Biochemist: The target is the CI repressor from Paracoccaceae: MSYVAKIIAVFGGVRPMARTIGQPVSTVQSWKDRESIPDECKVEVLLCANRLGLGIVREDFFPTLPEDQQGAA

The starting minibinder is: MSEAERFEELLRKQQGRPSSAIIRIVLEKLKEKGKLSDEEILEVLRQSFRKYLERKGIEYDEEIYDDFLEYQVAIYQRALEELQQ

This is the structural model for those sequences.
């Protein structure tokens, strides 16, 4: 399951997610089909999820990071 | 393949999906300065993402937004390093 599909499932599906974040259904469906969310849209999704208290975190949008990248934080 | 296309592909390997505007601005600054610091990349991303969120009428949460951008900066630095090899 792609990271996009996991995020969509947290929102309750393509249609609920689209309604919640204010994007067209076709746009969210495209993200699912492409398994890719535009970078600016990732920020929008994360901010929306946090306002709703959903369990989505920054790490959900990125691959497992090398220890040196994560260690720099 | 163009430098911009290669940079985009290098970012895509890290689940990045940048706008063409960000690609253009980052590569222009790279050509001008030869190397970009973390803060220079962060400023480009802040400007672009802030404009996007403002256009959408979305108020950003500075704590979450800056935390997210730290990951983005790291991905950009890796891609730029590989691009310049």
């Amino acid at each position: 399951m792609s990271y996009v599909a996991k995020i969509i499932a947290v929102f309750g599906g393509v249609r609920p997610m689209a309604r919640t974040i204010g994007q067209p259904v076709s746009t969210v469906q495209s993200w699912k089909d492409r398994e890719s969310i535009p970078d600016e849209c990732k920020v929008e999704v994360l901010l929306c999820a946090n306002r709703l208290g959903l369990g989505i975190v920054r790490e959900d949008f990125f691959p497992t990071l090398p220890e040196d990248q994560q260690g720099a934080a | 393949m163009s430098e911009a296309e290669r940079f985009e592909e290098l970012l895509r390997k890290q689940q990045g999906r940048p706008s063409s505007a960000i690609i253009r601005i980052v590569l222009e600054k790279l050509k001008e300065k030869g190397k970009l610091s973390d803060e220079e990349i962060l400023e480009v991303l802040r400007q672009s993402f802030r404009k996007y969120l403002e256009r959408k009428g979305i108020e950003y949460d500075e704590e979450i937004y800056d935390d997210f951008l730290e990951y983005q900066v790291a991905i950009y630095q890796r891609a730029l390093e590989e691009l310049q090899q």

Structural biologist: All structures and outcomes here come from computational models, not measurements.

Biochemist: The first round makes Gly16Ala and Tyr52His in the binder. Gly16 grazes the target, while Tyr52 lies against its Glu40 and Cys41 and hydrogen-bonds to Gln23 and Glu44. What happens?

Structural biologist: The pair is computed to be favorable and becomes the current lead. His52 keeps the Glu40 contact and Glu44 bond, so a smaller polar ring seems sufficient. Ala16 remains peripheral, and neither edit can claim sole credit.

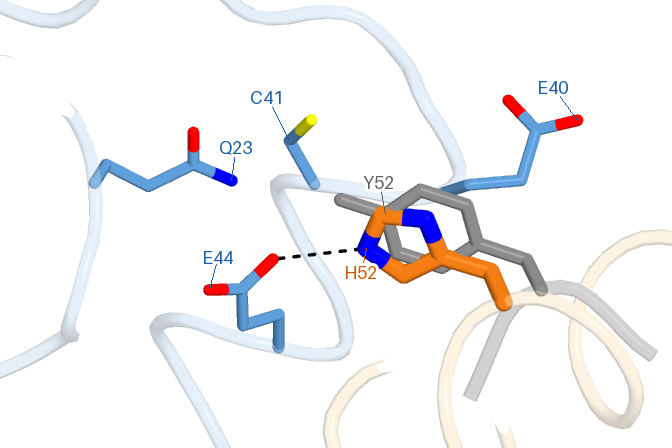
Tyr52His near Gln23, Glu40, Cys41 and Glu44, with the old side chain gray, the new orange and target residues blue. Each close-up shows one of several predicted models, with close polar atoms joined by dashes; some don't hold up in repeat predictions, and the text doesn't count them.

Biochemist: What about Ile22Met and Phe68Leu? Ile22 brushes target Glu40; Phe68 nestles among Lys42, Val43, Leu46 and Phe62.

Structural biologist: Predicted binding is weaker. Met22 makes no lasting contact, and Leu68 misses target Leu46, perhaps underfilling this largely hydrophobic patch.

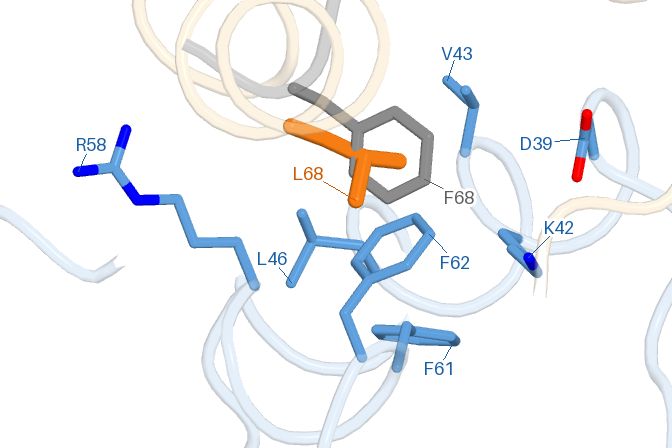
Phe68Leu beside target Lys42, Val43, Leu46 and Phe62.

Biochemist: Next come His52Trp and Gln72His. The old residues hydrogen-bond to target Glu44 and Asp39, respectively.

Structural biologist: This is computed to be unfavorable. Both rings touch the target, but both bonds vanish. Bulky Trp52 may also disturb binder Leu53, which leaves target Glu44 and Leu47.

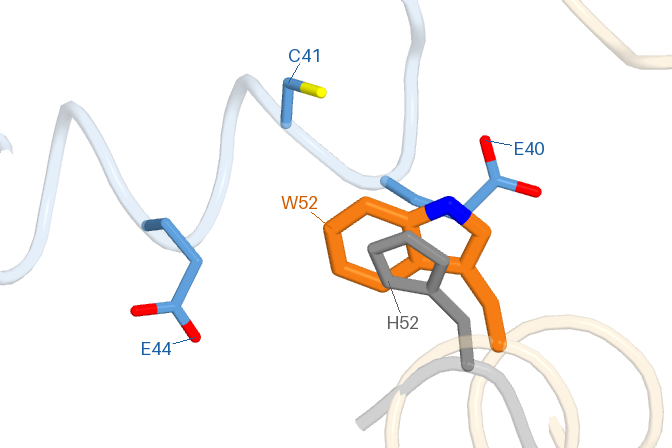
His52Trp near target Glu40, Cys41 and Glu44, with the old binder overlaid on the new pose.

Biochemist: And Ala74Ser with Arg78Lys, where neither original holds a contact?

Structural biologist: Predicted binding is essentially unchanged, so the current lead stays. The replacements don't engage the target either.

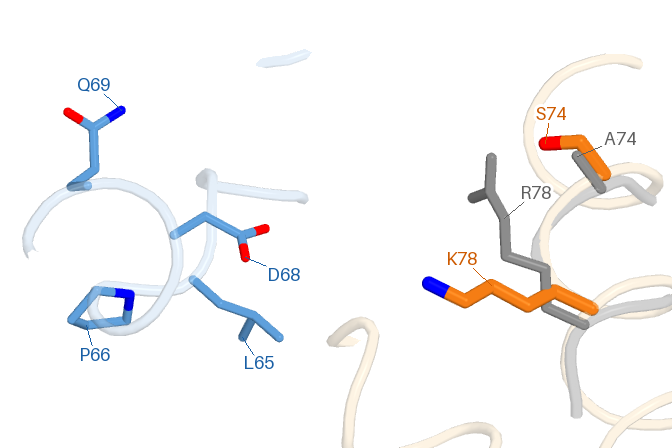
Ala74Ser and Arg78Lys near target Leu65, Pro66, Asp68 and Gln69.

Biochemist: Now Arg12Ile and Gln15Phe. Arg12 sits near the target's like-charged Arg34; Gln15 touches Tyr3 and Pro63 and hydrogen-bonds to Lys42 and Phe61.

Structural biologist: The computed effect is about neutral, and neither is kept. Ile12 removes the repulsion and Phe15 adds target Phe62 and Thr64, but losing the Phe61 bond and some contacts from binder Arg17 may offset that.

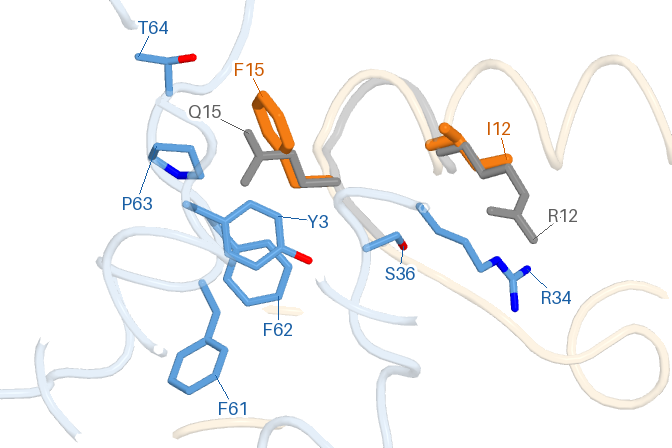
Arg12Ile and Gln15Phe with target Tyr3, Arg34, Phe61, Phe62 and Thr64.

Biochemist: How about Ile64Val and Gln72Phe? Ile64 meets target Leu46, Leu47 and Asn50; Gln72 bonds to Asp39 and touches Phe62.

Structural biologist: The design is predicted to bind more tightly and becomes the current lead. Val64 keeps the same partners, while Phe72 rests against target Asp39, Lys42 and Phe62. Added nonpolar burial may outweigh the lost bond, helped by binder Tyr60 and Tyr65 now reaching target Leu47.

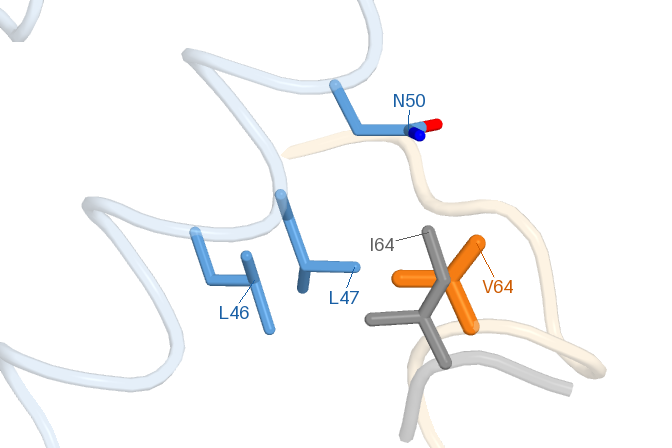
Ile64Val against target Leu46, Leu47 and Asn50.

Biochemist: Then Tyr60Met and Phe68Val. Tyr60 touches target Leu47, and Phe68 now spans Lys42, Val43, Leu46, Arg58, Phe61 and Phe62.

Structural biologist: That is computed to be strongly unfavorable. The binder cannot be placed reliably, so new contacts are unknown. Valine is plausibly too short for that pocket.

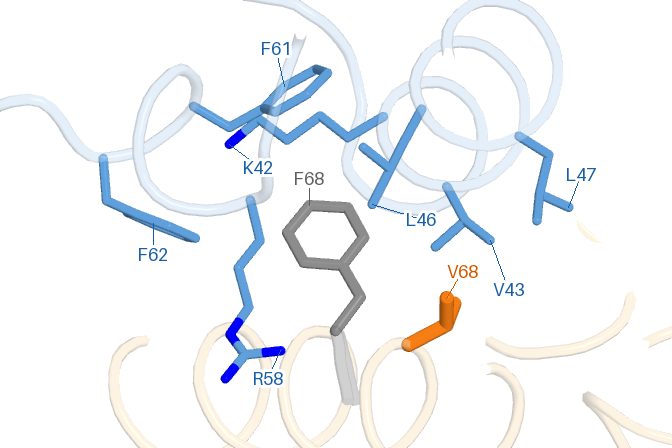
Phe68Val with target Lys42, Val43, Leu46, Arg58, Phe61 and Phe62.

Biochemist: What of Leu53Ile and Ile58His? Both originals touch target Glu44, and Leu53 also reaches Val43 and Leu47.

Structural biologist: Much weaker binding is predicted. Both retain Glu44, but Ile53 loses its hydrophobic partners, and binder Tyr60 and Val64 leave target Leu47. Branching closer to the backbone may fit poorly at 53.

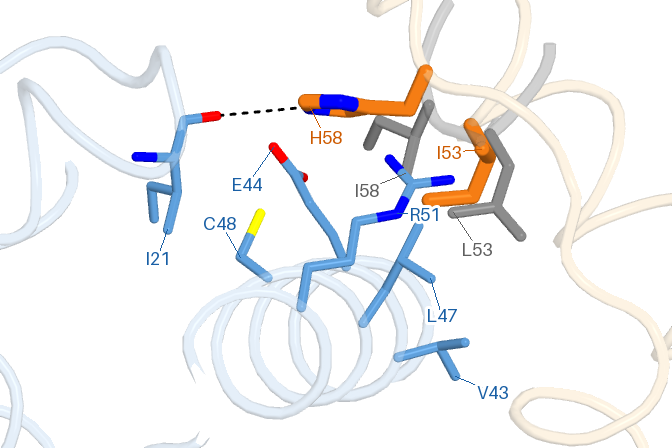
Leu53Ile and Ile58His near target Val43, Glu44 and Leu47.

Biochemist: Next are Arg17Lys and Asp61Gly. Arg17 runs along target Ile37 and Pro38, hydrogen-bonding to Ser36's backbone and to Asp39; Asp61 skims Leu47.

Structural biologist: The combination is computed to be unfavorable. Lys17 keeps the backbone-mediated bonds to Asp39 but loses Ser36, which may need arginine's reach. Gly61 makes no contact and could loosen its loop.

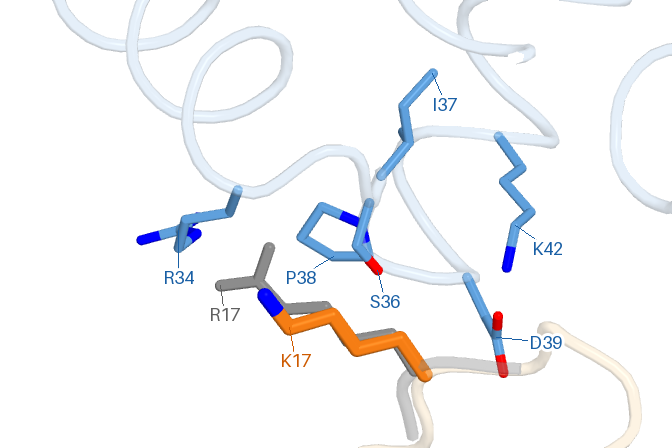
Arg17Lys along target Ser36, Ile37, Pro38 and Asp39.

Biochemist: And Phe49Leu with Asp67Glu? Phe49 covers target Asp39, Glu40 and Val43; Asp67 holds Arg58 by a salt bridge and a backbone hydrogen bond.

Structural biologist: This design is predicted to bind far more weakly. Leu49 loses Asp39, and Glu67 keeps only the bridge and side-chain contact. Binder Leu53 also disengages, suggesting that these conservative swaps shift the fit.

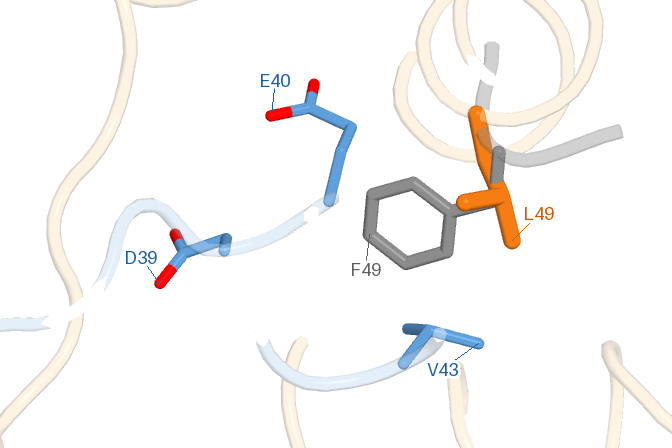
Phe49Leu beside target Asp39, Glu40 and Val43.

Biochemist: Now Lys56Arg and Tyr60Val. Lys56 pairs with target Glu44 and bonds to Gly22's backbone; Tyr60 leans on Leu47.

Structural biologist: Tighter binding is predicted, making this the current lead. Arg56 keeps both links, adds a bond to target Ile21's backbone and touches Gln23. Its forked guanidinium group may more than compensate for Val60 leaving the interface.

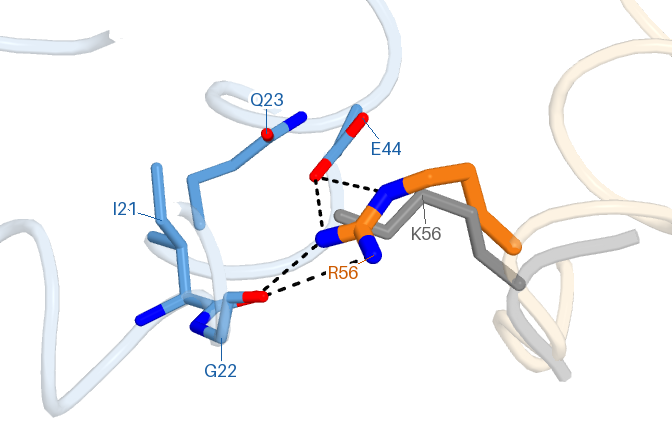
Lys56Arg with target Ile21, Gly22, Gln23 and Glu44.

Biochemist: What about Gln14Phe and Phe68Gly? Gln14 only skirts target Phe62 and Pro66, whereas Phe68 fills its pocket.

Structural biologist: They are computed to be highly unfavorable. Phe14 stays marginal, and Gly68 scarcely reaches the target. Glycine probably leaves a cavity and destabilizes the helix.

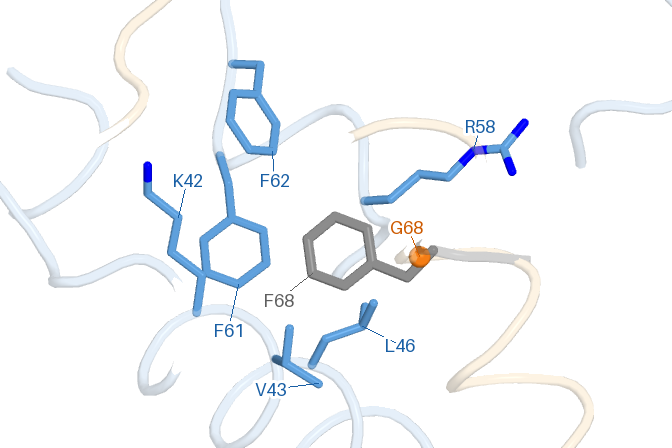
Phe68Gly amid target Lys42, Val43, Leu46, Arg58, Phe61 and Phe62.

Biochemist: Then Ile58Lys and Tyr76Gln. Ile58 rests on target Glu44, and Tyr76 grazes Asp39.

Structural biologist: Predicted binding weakens sharply. Lys58 keeps Glu44 and gains a bond to target Ile21's backbone, while Gln76 touches nothing steadily. Binder Phe68 loses target Arg58 and Phe61, which may matter more.

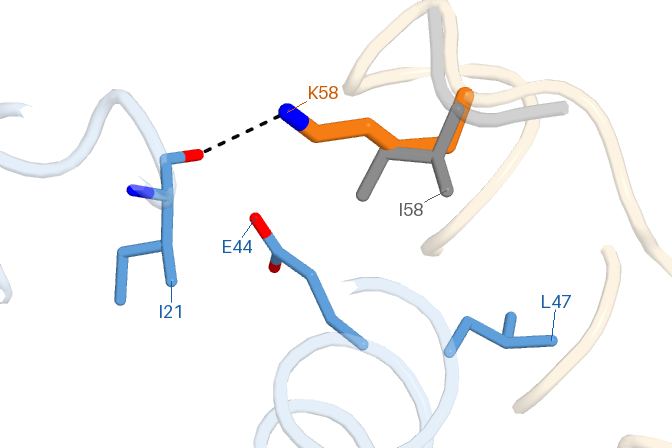
Ile58Lys near target Ile21, Glu44 and Leu47.

Biochemist: How do Gln15Gly and Tyr71Leu fare? Gln15 touches target Tyr3 and Pro63, its backbone bonding to Lys42. Tyr71 contacts Arg58, Phe62 and Leu65 and bonds to Glu59.

Structural biologist: They are computed to be favorable, giving a new current lead. Gly15 keeps just the backbone bond, and Leu71 meets target Arg58, Phe62 and Gln70. These sparser contacts don't explain the gain.

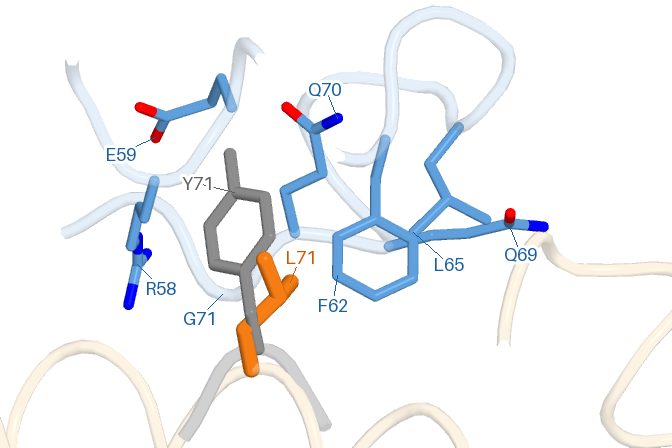
Tyr71Leu among target Arg58, Glu59, Phe62, Leu65 and Gln70.

Biochemist: Next, Pro18Asn and Arg78Tyr. Pro18 brushes target Asp39, and Arg78 now touches Gln69.

Structural biologist: The result is predicted to bind much more weakly. Asn18 bonds to Asp39, but Tyr78 loses Gln69 and binder Leu71 loses target Gln70. Giving up proline's rigidity may also hurt.

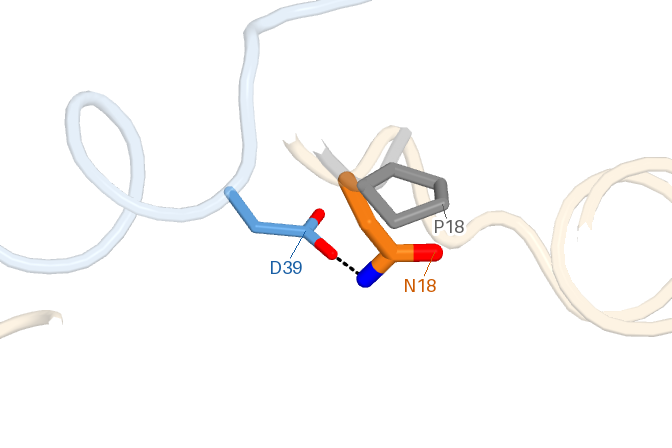
Pro18Asn beside target Asp39.

Biochemist: And Gly15Gln with Ile22Leu? Gly15 offers its backbone to target Lys42; Ile22 has no stable partner there.

Structural biologist: The computed effect is very unfavorable, although Gln15 adds target Phe62 and a bond to Thr64. Binder Arg17 loses target Ile37, so the loop may shift. Leu22 remains off the interface but could alter the binder's own packing.

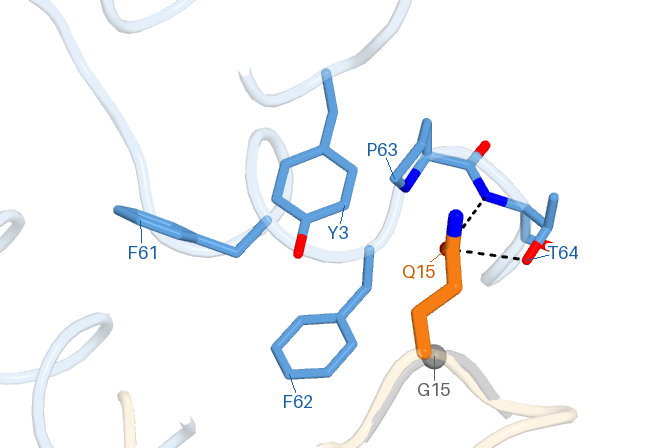
Gly15Gln near target Phe62, Pro63 and Thr64.

Biochemist: What of Leu71Lys and Phe72Arg? Both originals touch target Phe62; Leu71 also meets Arg58 and Gln70, and Phe72 meets Asp39.

Structural biologist: Far weaker binding is predicted. Lys71 keeps only Phe62, and Arg72 forms a salt bridge with Asp39 but approaches the target's Lys42. Positive charges seem ill suited to a hydrophobic patch with basic edges.

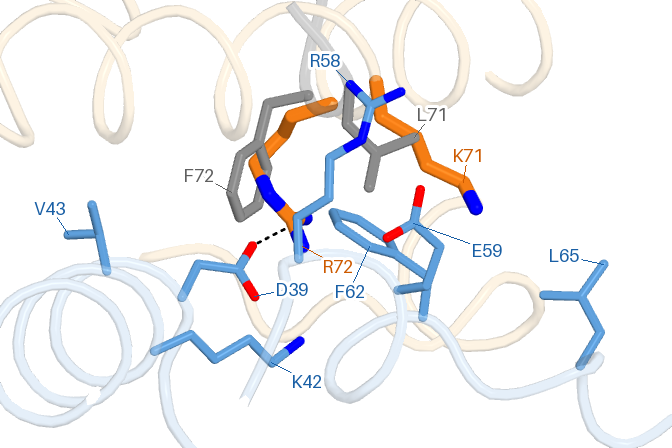
Leu71Lys and Phe72Arg with target Asp39, Lys42, Arg58 and Phe62.

Biochemist: Now Arg56Trp and Phe68Met. Arg56 links target Ile21, Gly22, Gln23 and Glu44, and Phe68 occupies the pocket.

Structural biologist: Predicted binding hardly moves, and the current lead stands. Trp56 keeps only Gln23; Met68 loses Val43 and Phe62. Flexible methionine may fill the pocket adequately, but the contacts don't explain why so much loss is tolerated.

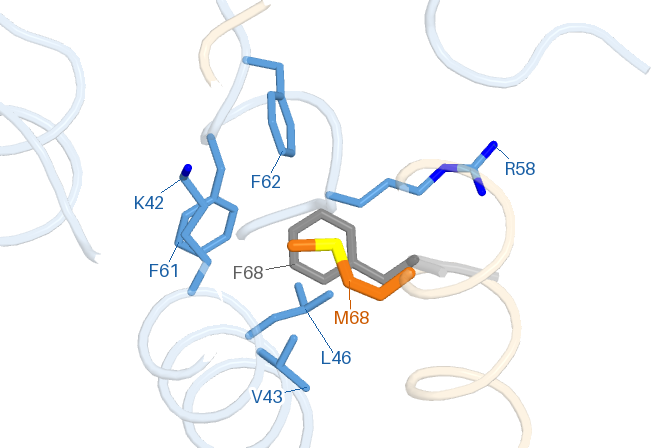
Phe68Met among target Lys42, Val43, Leu46, Arg58, Phe61 and Phe62.

Biochemist: How about Phe68Tyr and Glu70Phe? Phe68 is in that same pocket, and Glu70 skims target Arg58.

Structural biologist: The pair is computed to be markedly unfavorable. Tyr68 loses target Phe62, and Phe70 makes no lasting contact. Burying a hydroxyl may be costly, as may removing an acid near Arg58.

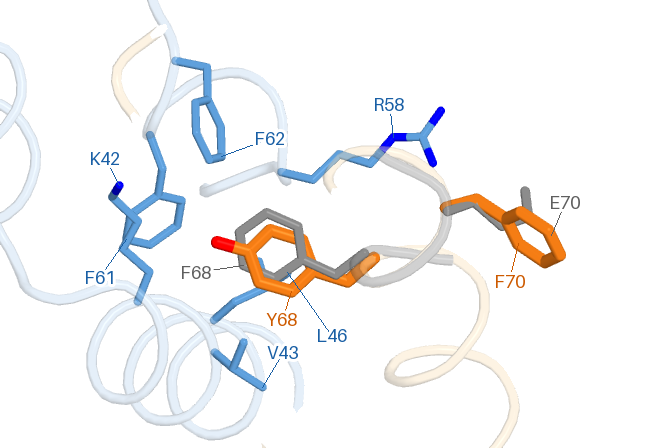
Phe68Tyr among target Lys42, Val43, Leu46, Arg58, Phe61 and Phe62.

Biochemist: Which design comes out best overall?

Structural biologist: The one carrying Gly16Ala, Tyr52His, Ile64Val, Gln72Phe, Lys56Arg, Tyr60Val, Gln15Gly and Tyr71Leu. Its interface is modelled with confidence, and it is predicted to bind far more tightly than the start: MSEAERFEELLRKQGARPSSAIIRIVLEKLKEKGKLSDEEILEVLRQSFRKHLERRGIEVDEEVYDDFLELFVAIYQRALEELQQ

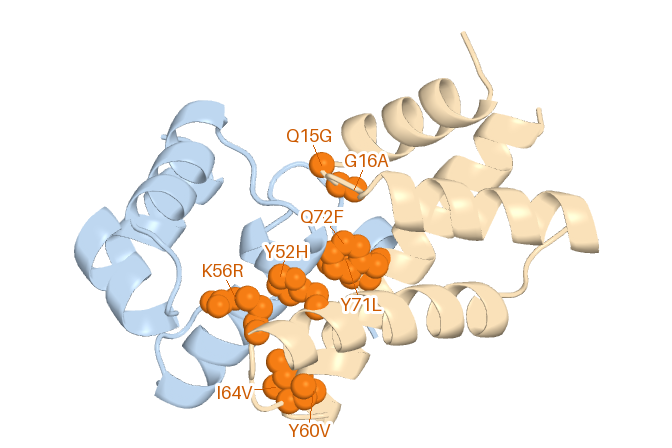
The final complex, with the target pale blue, the binder pale orange and changed side chains as orange spheres.

Biochemist: So what does this target want from a binder?

Structural biologist: The predictions favor a hydrophobic center, with binder Phe68 in the pocket lined by target Val43, Leu46, Phe61 and Phe62. Nonpolar binder residues surround it: Leu71, Phe72 and Ile75 against target Phe62, Phe49 against Val43, and Leu53 and Val64 against Leu47.

At the rim, they favor matched polar groups: binder His52 and Arg56 for target Glu44, binder Asp67 for target Arg58, and a binder loop whose Gly15 and Arg17 hydrogen-bond to target Lys42, Ser36 and Asp39.

Since edits come in pairs, individual effects remain uncertain. Still, the predictions argue against small or hydroxyl-bearing residues at binder position 68, positive charges at 71 and 72, and gaining a polar bond at the expense of surrounding packing.